# Sequence edits in a minibinder against 3-oxoacyl-[acyl-carrier-protein] reductase

The target is a bacterial 3-oxoacyl-[acyl-carrier-protein] reductase.

Target sequence: MQNAGNIIHTRFDTATSELLDNQYNIHFKGPYLLTVALLPLICDGGRILNITSAATRFYLPDHGPYSAMKGATEVISLYMAKELGERRITVNAVAPGAIASDFGGGLVRDNSEVNKSLAEITPLGRVGQPDDIGAAVAALLSDNMHWVNGQRIEVTGGQSL

Starting binder sequence: MKIVIKPVKIRHRDKEDGPRVYAFKISEIDDDGKVTSTNIVISVELSGKVDEEDIKEAVRFVARRLEPVRKKDPGDPNFDIVLDV

Predicted starting complex, target first:
């Protein structure tokens, strides 16, 4: 069963074949094929940001398959950056942390105890908001970032440091 | 469960005719039609001359190549992939 986190019955050894296929399609194959399909539409000298997750850096209960696919996307971002260099296209990964959004059924947004506990492990003192990620993405896609390439950039407020 | 890929245009104030930023979202939808998660998977800068049909064709290309979960497990209808453009 693919879960948005916090279900203790979803460990690495209880993940089903169907869950693994689902996570692969959503978080790796889909974004990969989408990048390929979009290449003719991307400007030479343009920028690609793959959205991954801070969970590739630390353990998050019940998120093994999800985190593995986000990790694979972080790896392939390096290959994309290398191979698209001839078009002067940069490729970076953006790794969000806990965000008060619909992700995971809105758990971080709607559960005050979860929100508070995540804020406590975040040096900037709160969980992120969608606009925090949006602002970082907009900045990273600006012309001033033309020399930032092949990087994994956490946008987490410092979560779990 | 169903999966929808949706392009979201993000307008840039500095250039009306210049390149446009798009985010591509994948949403999970449960059996009751409720959105259970939404993830931005990629953000890219597209040429300002790209129209919406070009983007829809790229999304359709992906849809034709994603393997539906239900085909791999015909006895479990809970994992479906339906791609909207």
């Amino acid at each position: 069963m693919q879960n948005a986190g916090n279900i203790i019955h979803t460990r690495f050894d209880t993940a089903t074949s169907e869950l693994l296929d689902n996570q692969y399609n959503i978080h790796f194959k889909g974004p990969y094929l989408l990048t390929v399909a979009l290449l003719p539409l991307i400007c030479d000298g343009g920028r690609i940001l793959n959205i991954t997750s801070a969970a590739t850096r630390f353990y998050l209960p019940d998120h093994g398959p999800y985190s593995a696919m986000k990790g694979a996307t972080e790896v392939i971002s390096l290959y994309m950056a290398k191979e698209l260099g001839e078009r002067r296209i940069t490729v970076n990964a953006v790794a969000p942390g806990a965000i008060a959004s619909d992700f995971g059924g809105g758990l971080v947004r709607d559960n005050s105890e979860v929100n508070k506990s995540l804020a406590e492990i975040t040096p900037l003192g709160r969980v992120g908001q969608p606009d925090d990620i949006g602002a970082a993405v907009a900045a990273l896609l600006s012309d001033n970032m033309h020399w930032v390439n092949g990087q994994r950039i956490e946008v987490t407020g410092g979560q779990s440091l | 469960m169903k999966i929808v890929i949706k392009p979201v245009k993000i307008r840039h104030r500095d250039k009306e005719d210049g390149p446009r930023v798009y985010a591509f979202k994948i949403s999970e939808i449960d059996d009751d039609g409720k959105v259970t998660s939404t993830n931005i998977v990629i953000s890219v800068e597209l040429s300002g001359k790209v129209d919406e049909e070009d983007i829809k064709e790229a999304v359709r290309f992906v849809a034709r190549r994603l393997e539906p979960v239900r085909k791999k497990d015909p006895g479990d209808p809970n994992f479906d992939i339906v791609l909207d453009v």

All structures and outcomes here are computed predictions, not measurements.

## Trial 1: F24W/F61W

When F24W/F61W is applied, binding is predicted to weaken. Both tryptophans keep the target partners of the phenylalanines: Leu34 and Leu38 for position 24 on the second strand, and Ala37 for position 61 on the helix. The binder shifts, however. Its Asn39 gains hydrogen bonds to target Ile26, His27 and Lys70, while contacts with target Cys43 and Phe103 disappear. The larger rings may displace the binder, and the starting sequence remains the working design.

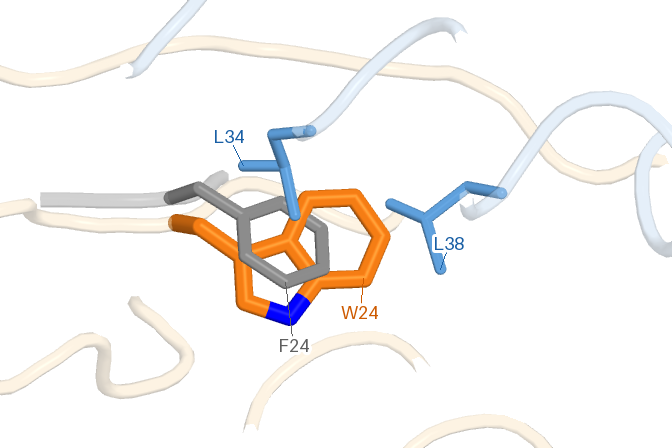
F24W beside target Leu34 and Leu38, with the old side chain gray, the new one orange and target residues blue. These views use one predicted model apiece and draw its polar contacts as dashes; the discussion ignores those that don't recur across predictions.

## Trial 2: F24W

The binder is changed by F24W alone. What follows is a large predicted loss of binding, and the edit is dropped. Phe24 rests against target Leu34 and Leu38, whereas the Trp24 variant cannot be placed reliably on the target. The space probably suits a phenyl ring better than a bulkier indole. The contacts do not explain why adding F61W softens the loss.

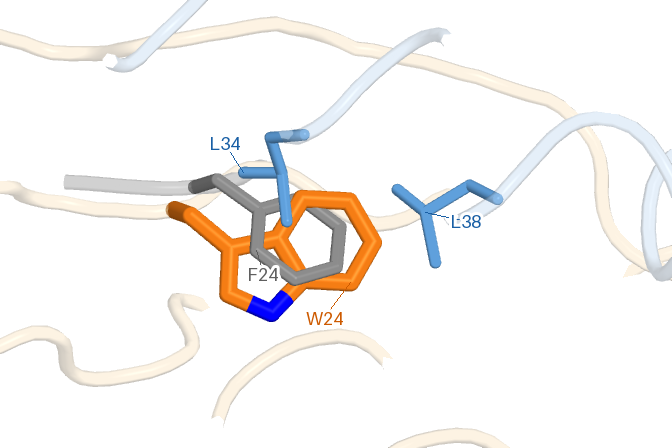
F24W with target Leu34 and Leu38.

## Trial 3: E28I/R60K

Following E28I/R60K, the complex shows essentially unchanged predicted binding. Ile28, on the binder's second strand, meets target Ile26 as the glutamate does, while binder Ile3 loses touch with that residue. Neither arginine nor lysine at helix position 60 engages the target consistently. The added hydrophobicity finds no new partner, and neither edit is kept.

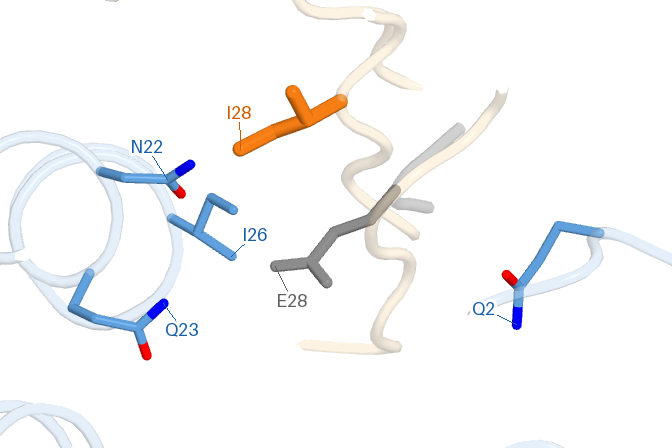
E28I with target Gln2, Asn22, Gln23 and Ile26.

## Trial 4: V62T

With V62T, the modelled interaction strengthens. Val62, in the binder's helix, lies against target Leu33 and Leu34. Threonine keeps both contacts and adds target Gly30. It has nearly the same branched shape as valine, with a hydroxyl replacing one methyl, and may sit more snugly against the target helix, where glycine leaves the backbone exposed. V62T enters the working design.

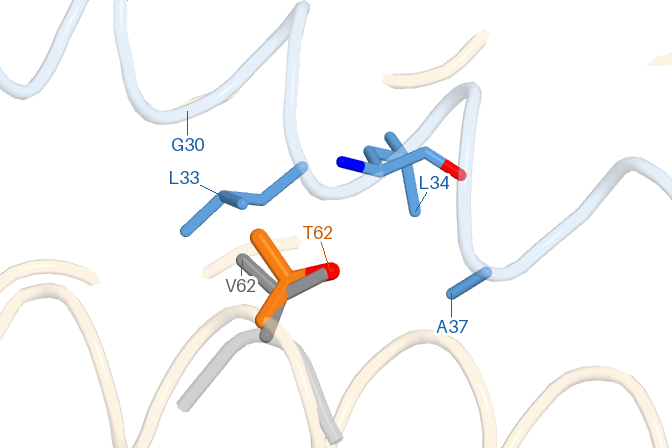
V62T with target Gly30, Leu33, Leu34 and Ala37.

## Trial 5: D31Y/R65M

The next change is D31Y/R65M. The predicted result is impaired binding, so the pair is discarded. Binder loop position 31 has no lasting target contact as either residue. On the helix, Met65 preserves the hydrogen bond that Arg65 makes with target Lys29 but loses contact with target Leu33. Arginine's long side chain may cover that leucine better, although an indirect effect of D31Y cannot be excluded.

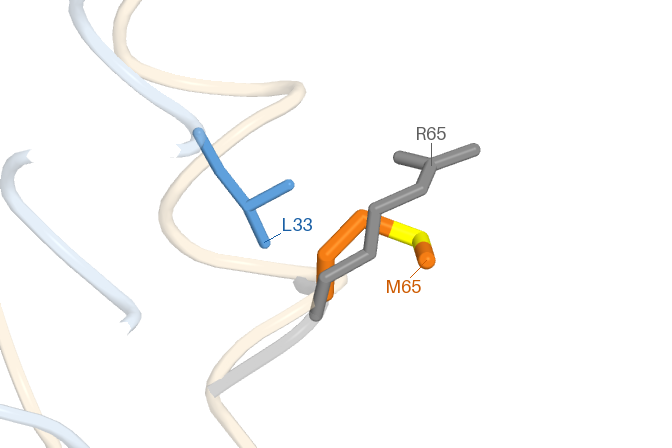
R65M with target Leu33.

## Trial 6: R13P/I42L

Following R13P/I42L, predicted binding improves. Arg13 sits in a binder loop with no regular target partner, whereas Pro13 nestles against target Ala138, Leu141 and Ser142. Proline offers a compact nonpolar surface and may also stiffen the loop. On the third strand, Leu42 exchanges the isoleucine's contacts with target Thr35 and Ile48 for Leu34 and Asn50.

Elsewhere, binder Leu66 gains a hydrogen bond with target Asn25, and binder Asp14 approaches the like-charged target Asp143. The contributions of the two edits cannot be separated, and both are carried forward.

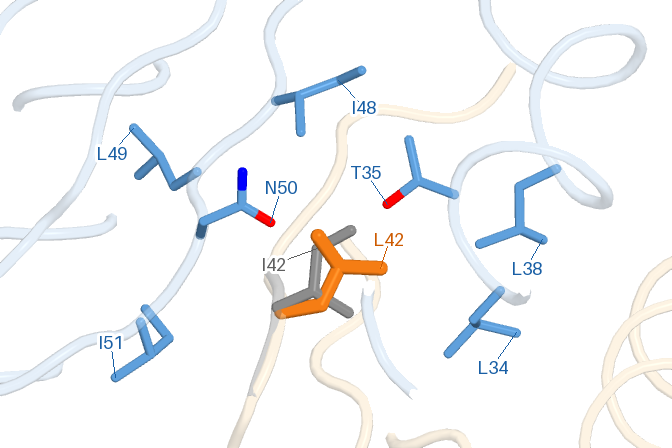
I42L with target Leu34, Thr35, Leu38 and Ile48 through Ile51.

## Trial 7: E45Y

When E45Y is applied, the hold on the target is expected to loosen. Glu45, on the binder's third strand, pairs backbone to backbone with target Arg47 and also forms a salt bridge and a further hydrogen bond with it. Tyr45 keeps the pairing and leans on the arginine but loses the other two interactions. These apparently matter more than relieving the repulsion from target Asp143, and Glu45 stays.

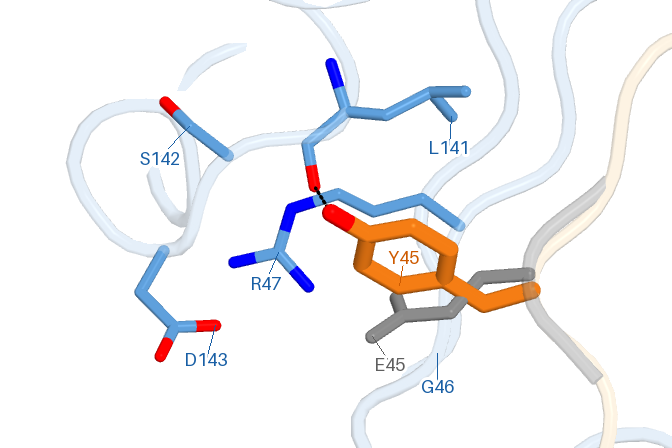
E45Y with target Gly46, Arg47, Leu141, Ser142 and Asp143.

## Trial 8: T36I/E45F

The binder receives T36I/E45F. Predicted binding falls sharply, and both edits are set aside. Thr36, on the third strand, only grazes target Ala4, and Ile36 has no consistent partner. Phe45 retains the backbone pairing and touches target Cys43, Gly46 and Arg47, but like tyrosine it gives up the salt bridge and extra hydrogen bond. This again suggests that nonpolar contact cannot replace the carboxylate, though T36I may share in the loss.

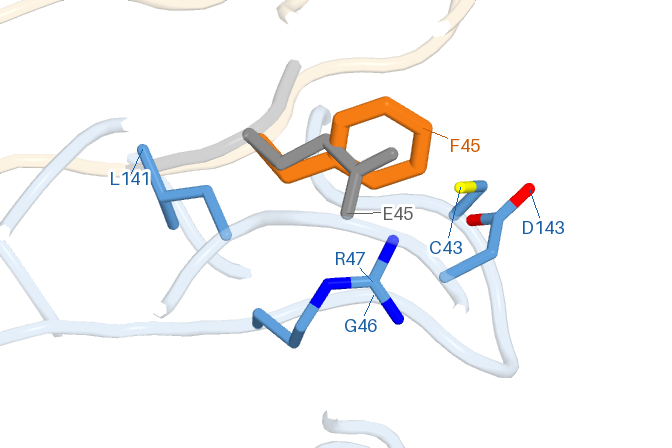
E45F with target Cys43, Gly46, Arg47, Leu141 and Asp143.

## Trial 9: S43I

Following S43I, the complex shows stronger computed binding. Ser43, on the binder's third strand, contributes only a backbone hydrogen bond with target Leu49. Isoleucine preserves it and reaches target Ile51 and Val137. A branched hydrophobic residue suits a strand and plausibly fills space that serine leaves empty. Binder Pro19 and Val44 also regain contact with target Cys43 and Ile42, respectively, and binder Glu45 no longer lies close to target Asp143. S43I joins the working design.

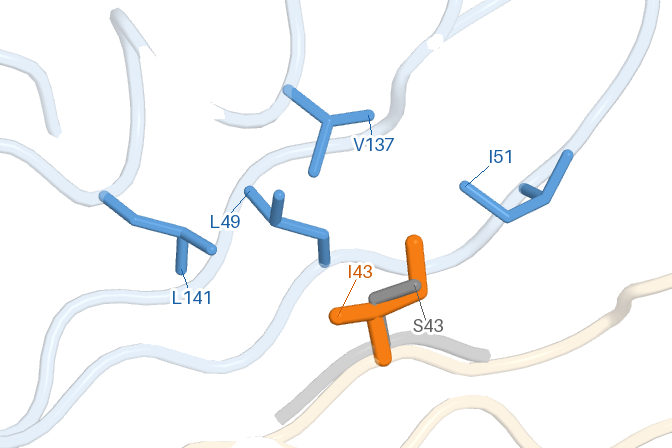
S43I with target Leu49, Ile51, Val137 and Leu141.

## Trial 10: V41E/L46F

With V41E/L46F, predicted binding stays about level. Both positions lie on the binder's third strand. Glu41 keeps the valine's contact with target Pro31 and backbone bond to Ile51, and adds contact with target Ile26, a hydrogen bond to His27 and a salt bridge to Lys70. Phe46 adds target Leu38 to the leucine's partners, Leu41 and Ile42.

Meanwhile, binder Lys15 loses its salt bridge to target Asp143, and contacts from binder Pro19 and Val44 lapse. Gains and losses may cancel, and the working design is unchanged.

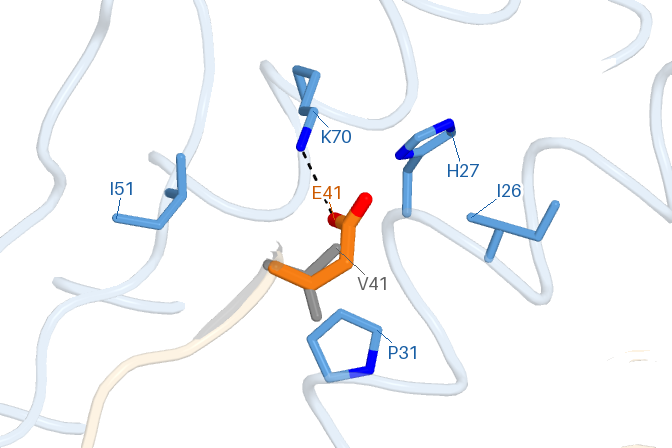
V41E with target Ile26, His27, Pro31, Ile51 and Lys70.

## Trial 11: I26T/N39S

The binder is altered by I26T/N39S. No net effect on binding is predicted. On the second strand, Thr26 still meets target Ile26 but loses the isoleucine's contact with Gly30. On the third, Ser39 only brushes target His27, which Asn39 contacts more fully. Binder Thr36 picks up target Ile7. This region seems to tolerate smaller polar residues, but the edits are not retained.

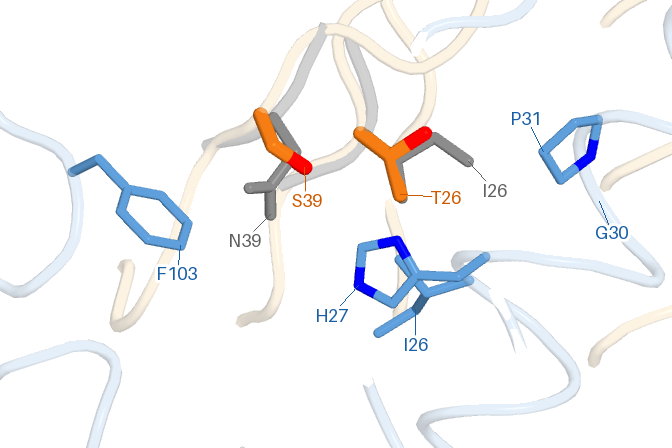
N39S and I26T with target Ile26, His27, Gly30, Pro31 and Phe103.

## Trial 12: L46Y/T62Y

Following L46Y/T62Y, predicted binding is severely impaired. Tyr46 keeps target Leu41 but loses Ile42. Tyr62 still touches target Gly30, Leu33 and Leu34, yet lacks the hydrogen bond that Thr62 makes to the Leu34 backbone in the working design. Binder Arg65 also loses its bond with target Lys29, and binder Leu66 its contact with Gly30. A large ring may wedge the helices apart, although either edit could be responsible. Neither is kept.

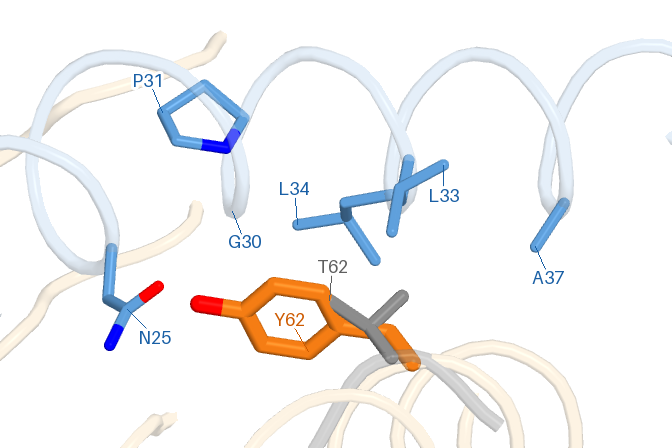
T62Y with target Asn25, Gly30, Pro31, Leu33, Leu34 and Ala37.

## Trial 13: L66Q

When L66Q is applied, the interaction should weaken, according to the prediction. Leu66, in the binder's helix, lies against target Asn25, Lys29 and Gly30 and shares a hydrogen bond with Asn25. Glutamine only skims target Lys29 and Leu33. Binder Phe61 and Thr62 also lose target Ala37 and Gly30, respectively, suggesting that the nonpolar leucine helps seat this whole stretch of helix. Leu66 is retained.

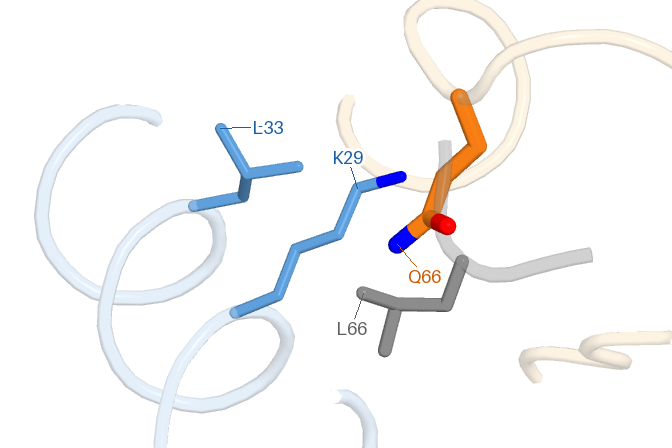
L66Q with target Lys29 and Leu33, the old binder laid onto the new pose.

## Trial 14: L42F/F61E

The next edits are L42F/F61E. The computed consequence is poorer binding, and they are dropped. Phe42 extends the leucine's contact with target Leu34 to Pro31, Leu38 and Asn50, but binder Val44 loses target Ile48. Glu61 scarcely reaches target Ala37, which Phe61 covers. Crowding along the strand, a charge beside a nonpolar patch, or both could account for the decline.

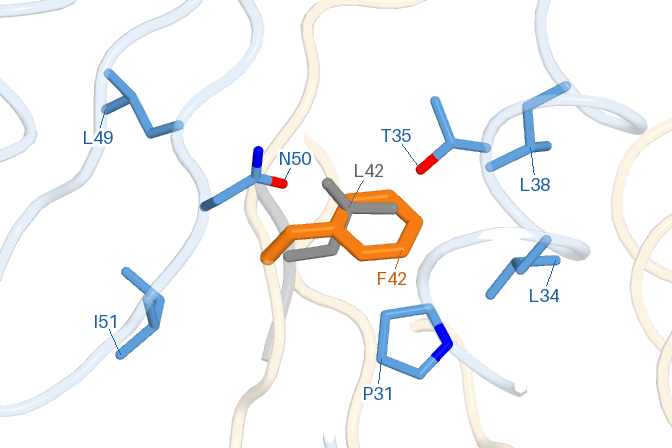
L42F with target Pro31, Leu34, Thr35, Leu38, Leu49, Asn50 and Ile51.

## Trial 15: L46E/A58L

Following L46E/A58L, predicted binding drops steeply, and no dependable bound arrangement emerges. In the working design, Leu46 meets target Leu41 and Ile42, and Ala58 on the helix fits against target Ala37 and Leu38. Glutamate would bring charge to a hydrophobic site, and leucine would add bulk to a probably narrow one. Either could disrupt the complex, and both are rejected.

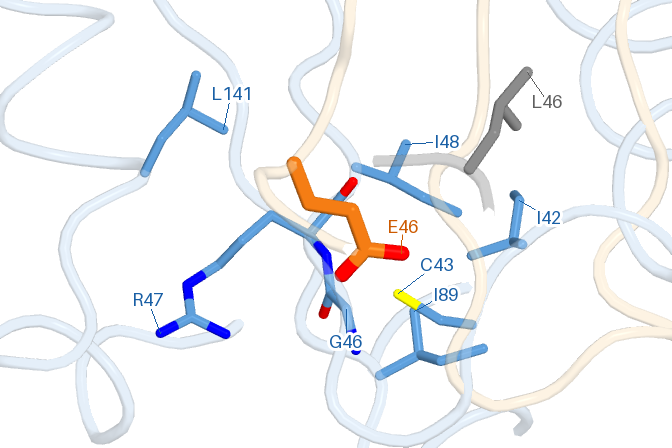
L46E with target Ile42, Cys43, Gly46, Arg47, Ile48, Ile89 and Leu141, the variant laid onto the earlier design's pose.

## Trial 16: L46W

With L46W alone, binding is expected to weaken. Tryptophan keeps target Ile42 but loses Leu41. In the binder's loop, Pro13 also loses target Leu141, and Asp14 its hydrogen bond to the backbone of target Asp143. The indole may be too large to sit as leucine does, with effects that spread to the loop. Leu46 stays.

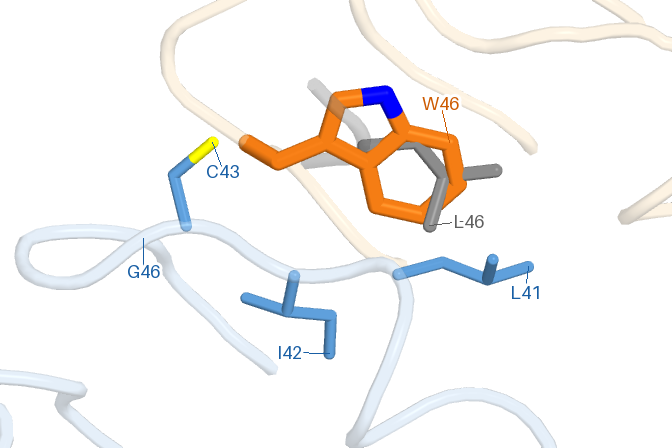
L46W with target Leu41, Ile42, Cys43 and Gly46.

## Final design: R13P/I42L/S43I/V62T

The best design is the one reached in trial 9. Its predicted binding is much stronger than that of the starting binder, and its interface is modelled with confidence.

Final binder sequence: MKIVIKPVKIRHPDKEDGPRVYAFKISEIDDDGKVTSTNIVLIVELSGKVDEEDIKEAVRFTARRLEPVRKKDPGDPNFDIVLDV

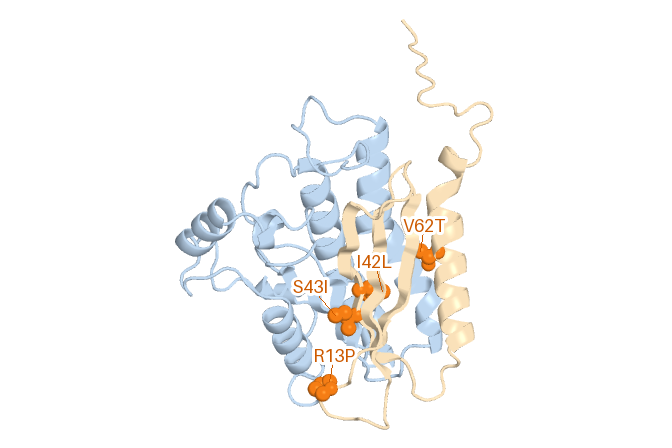
The whole final complex, with the target pale blue, the binder pale orange and side chains that differ from the start as orange spheres.

## What the predictions favor

The predictions favor a binder strand whose positions 41, 43 and 45 pair with the backbone of target Ile51, Leu49 and Arg47. Position 43 benefits from a branched hydrophobic side chain that reaches target Ile51 and Val137. Position 45 does better with glutamate beside target Arg47 than with an aromatic ring. Leucine suits position 46, against target Leu41 and Ile42; phenylalanine is tolerated there alongside V41E, but variants with tryptophan, tyrosine or glutamate fare worse. Leu42 and loop Pro13 are favored as a pair, meeting target Leu34 and the Ala138–Leu141 patch, respectively.

Along the target helix from Lys29 to Leu38, the models favor closely fitted side chains: small Ala58 and Thr62, nonpolar Phe24, Phe61 and Leu66, and the long Arg65. The support for Ala58, Phe61 and Arg65 comes only from paired edits. Binder positions 26, 28, 39 and 60 appear more permissive.

The changes to avoid are tryptophan at 24 or 46, glutamine at 66, an aromatic residue at 45 and, less certainly, bulk at 58 or 62 and negative charge at 46 or 61. Extra contacts alone do not ensure better predicted binding, since they can come at the expense of existing ones.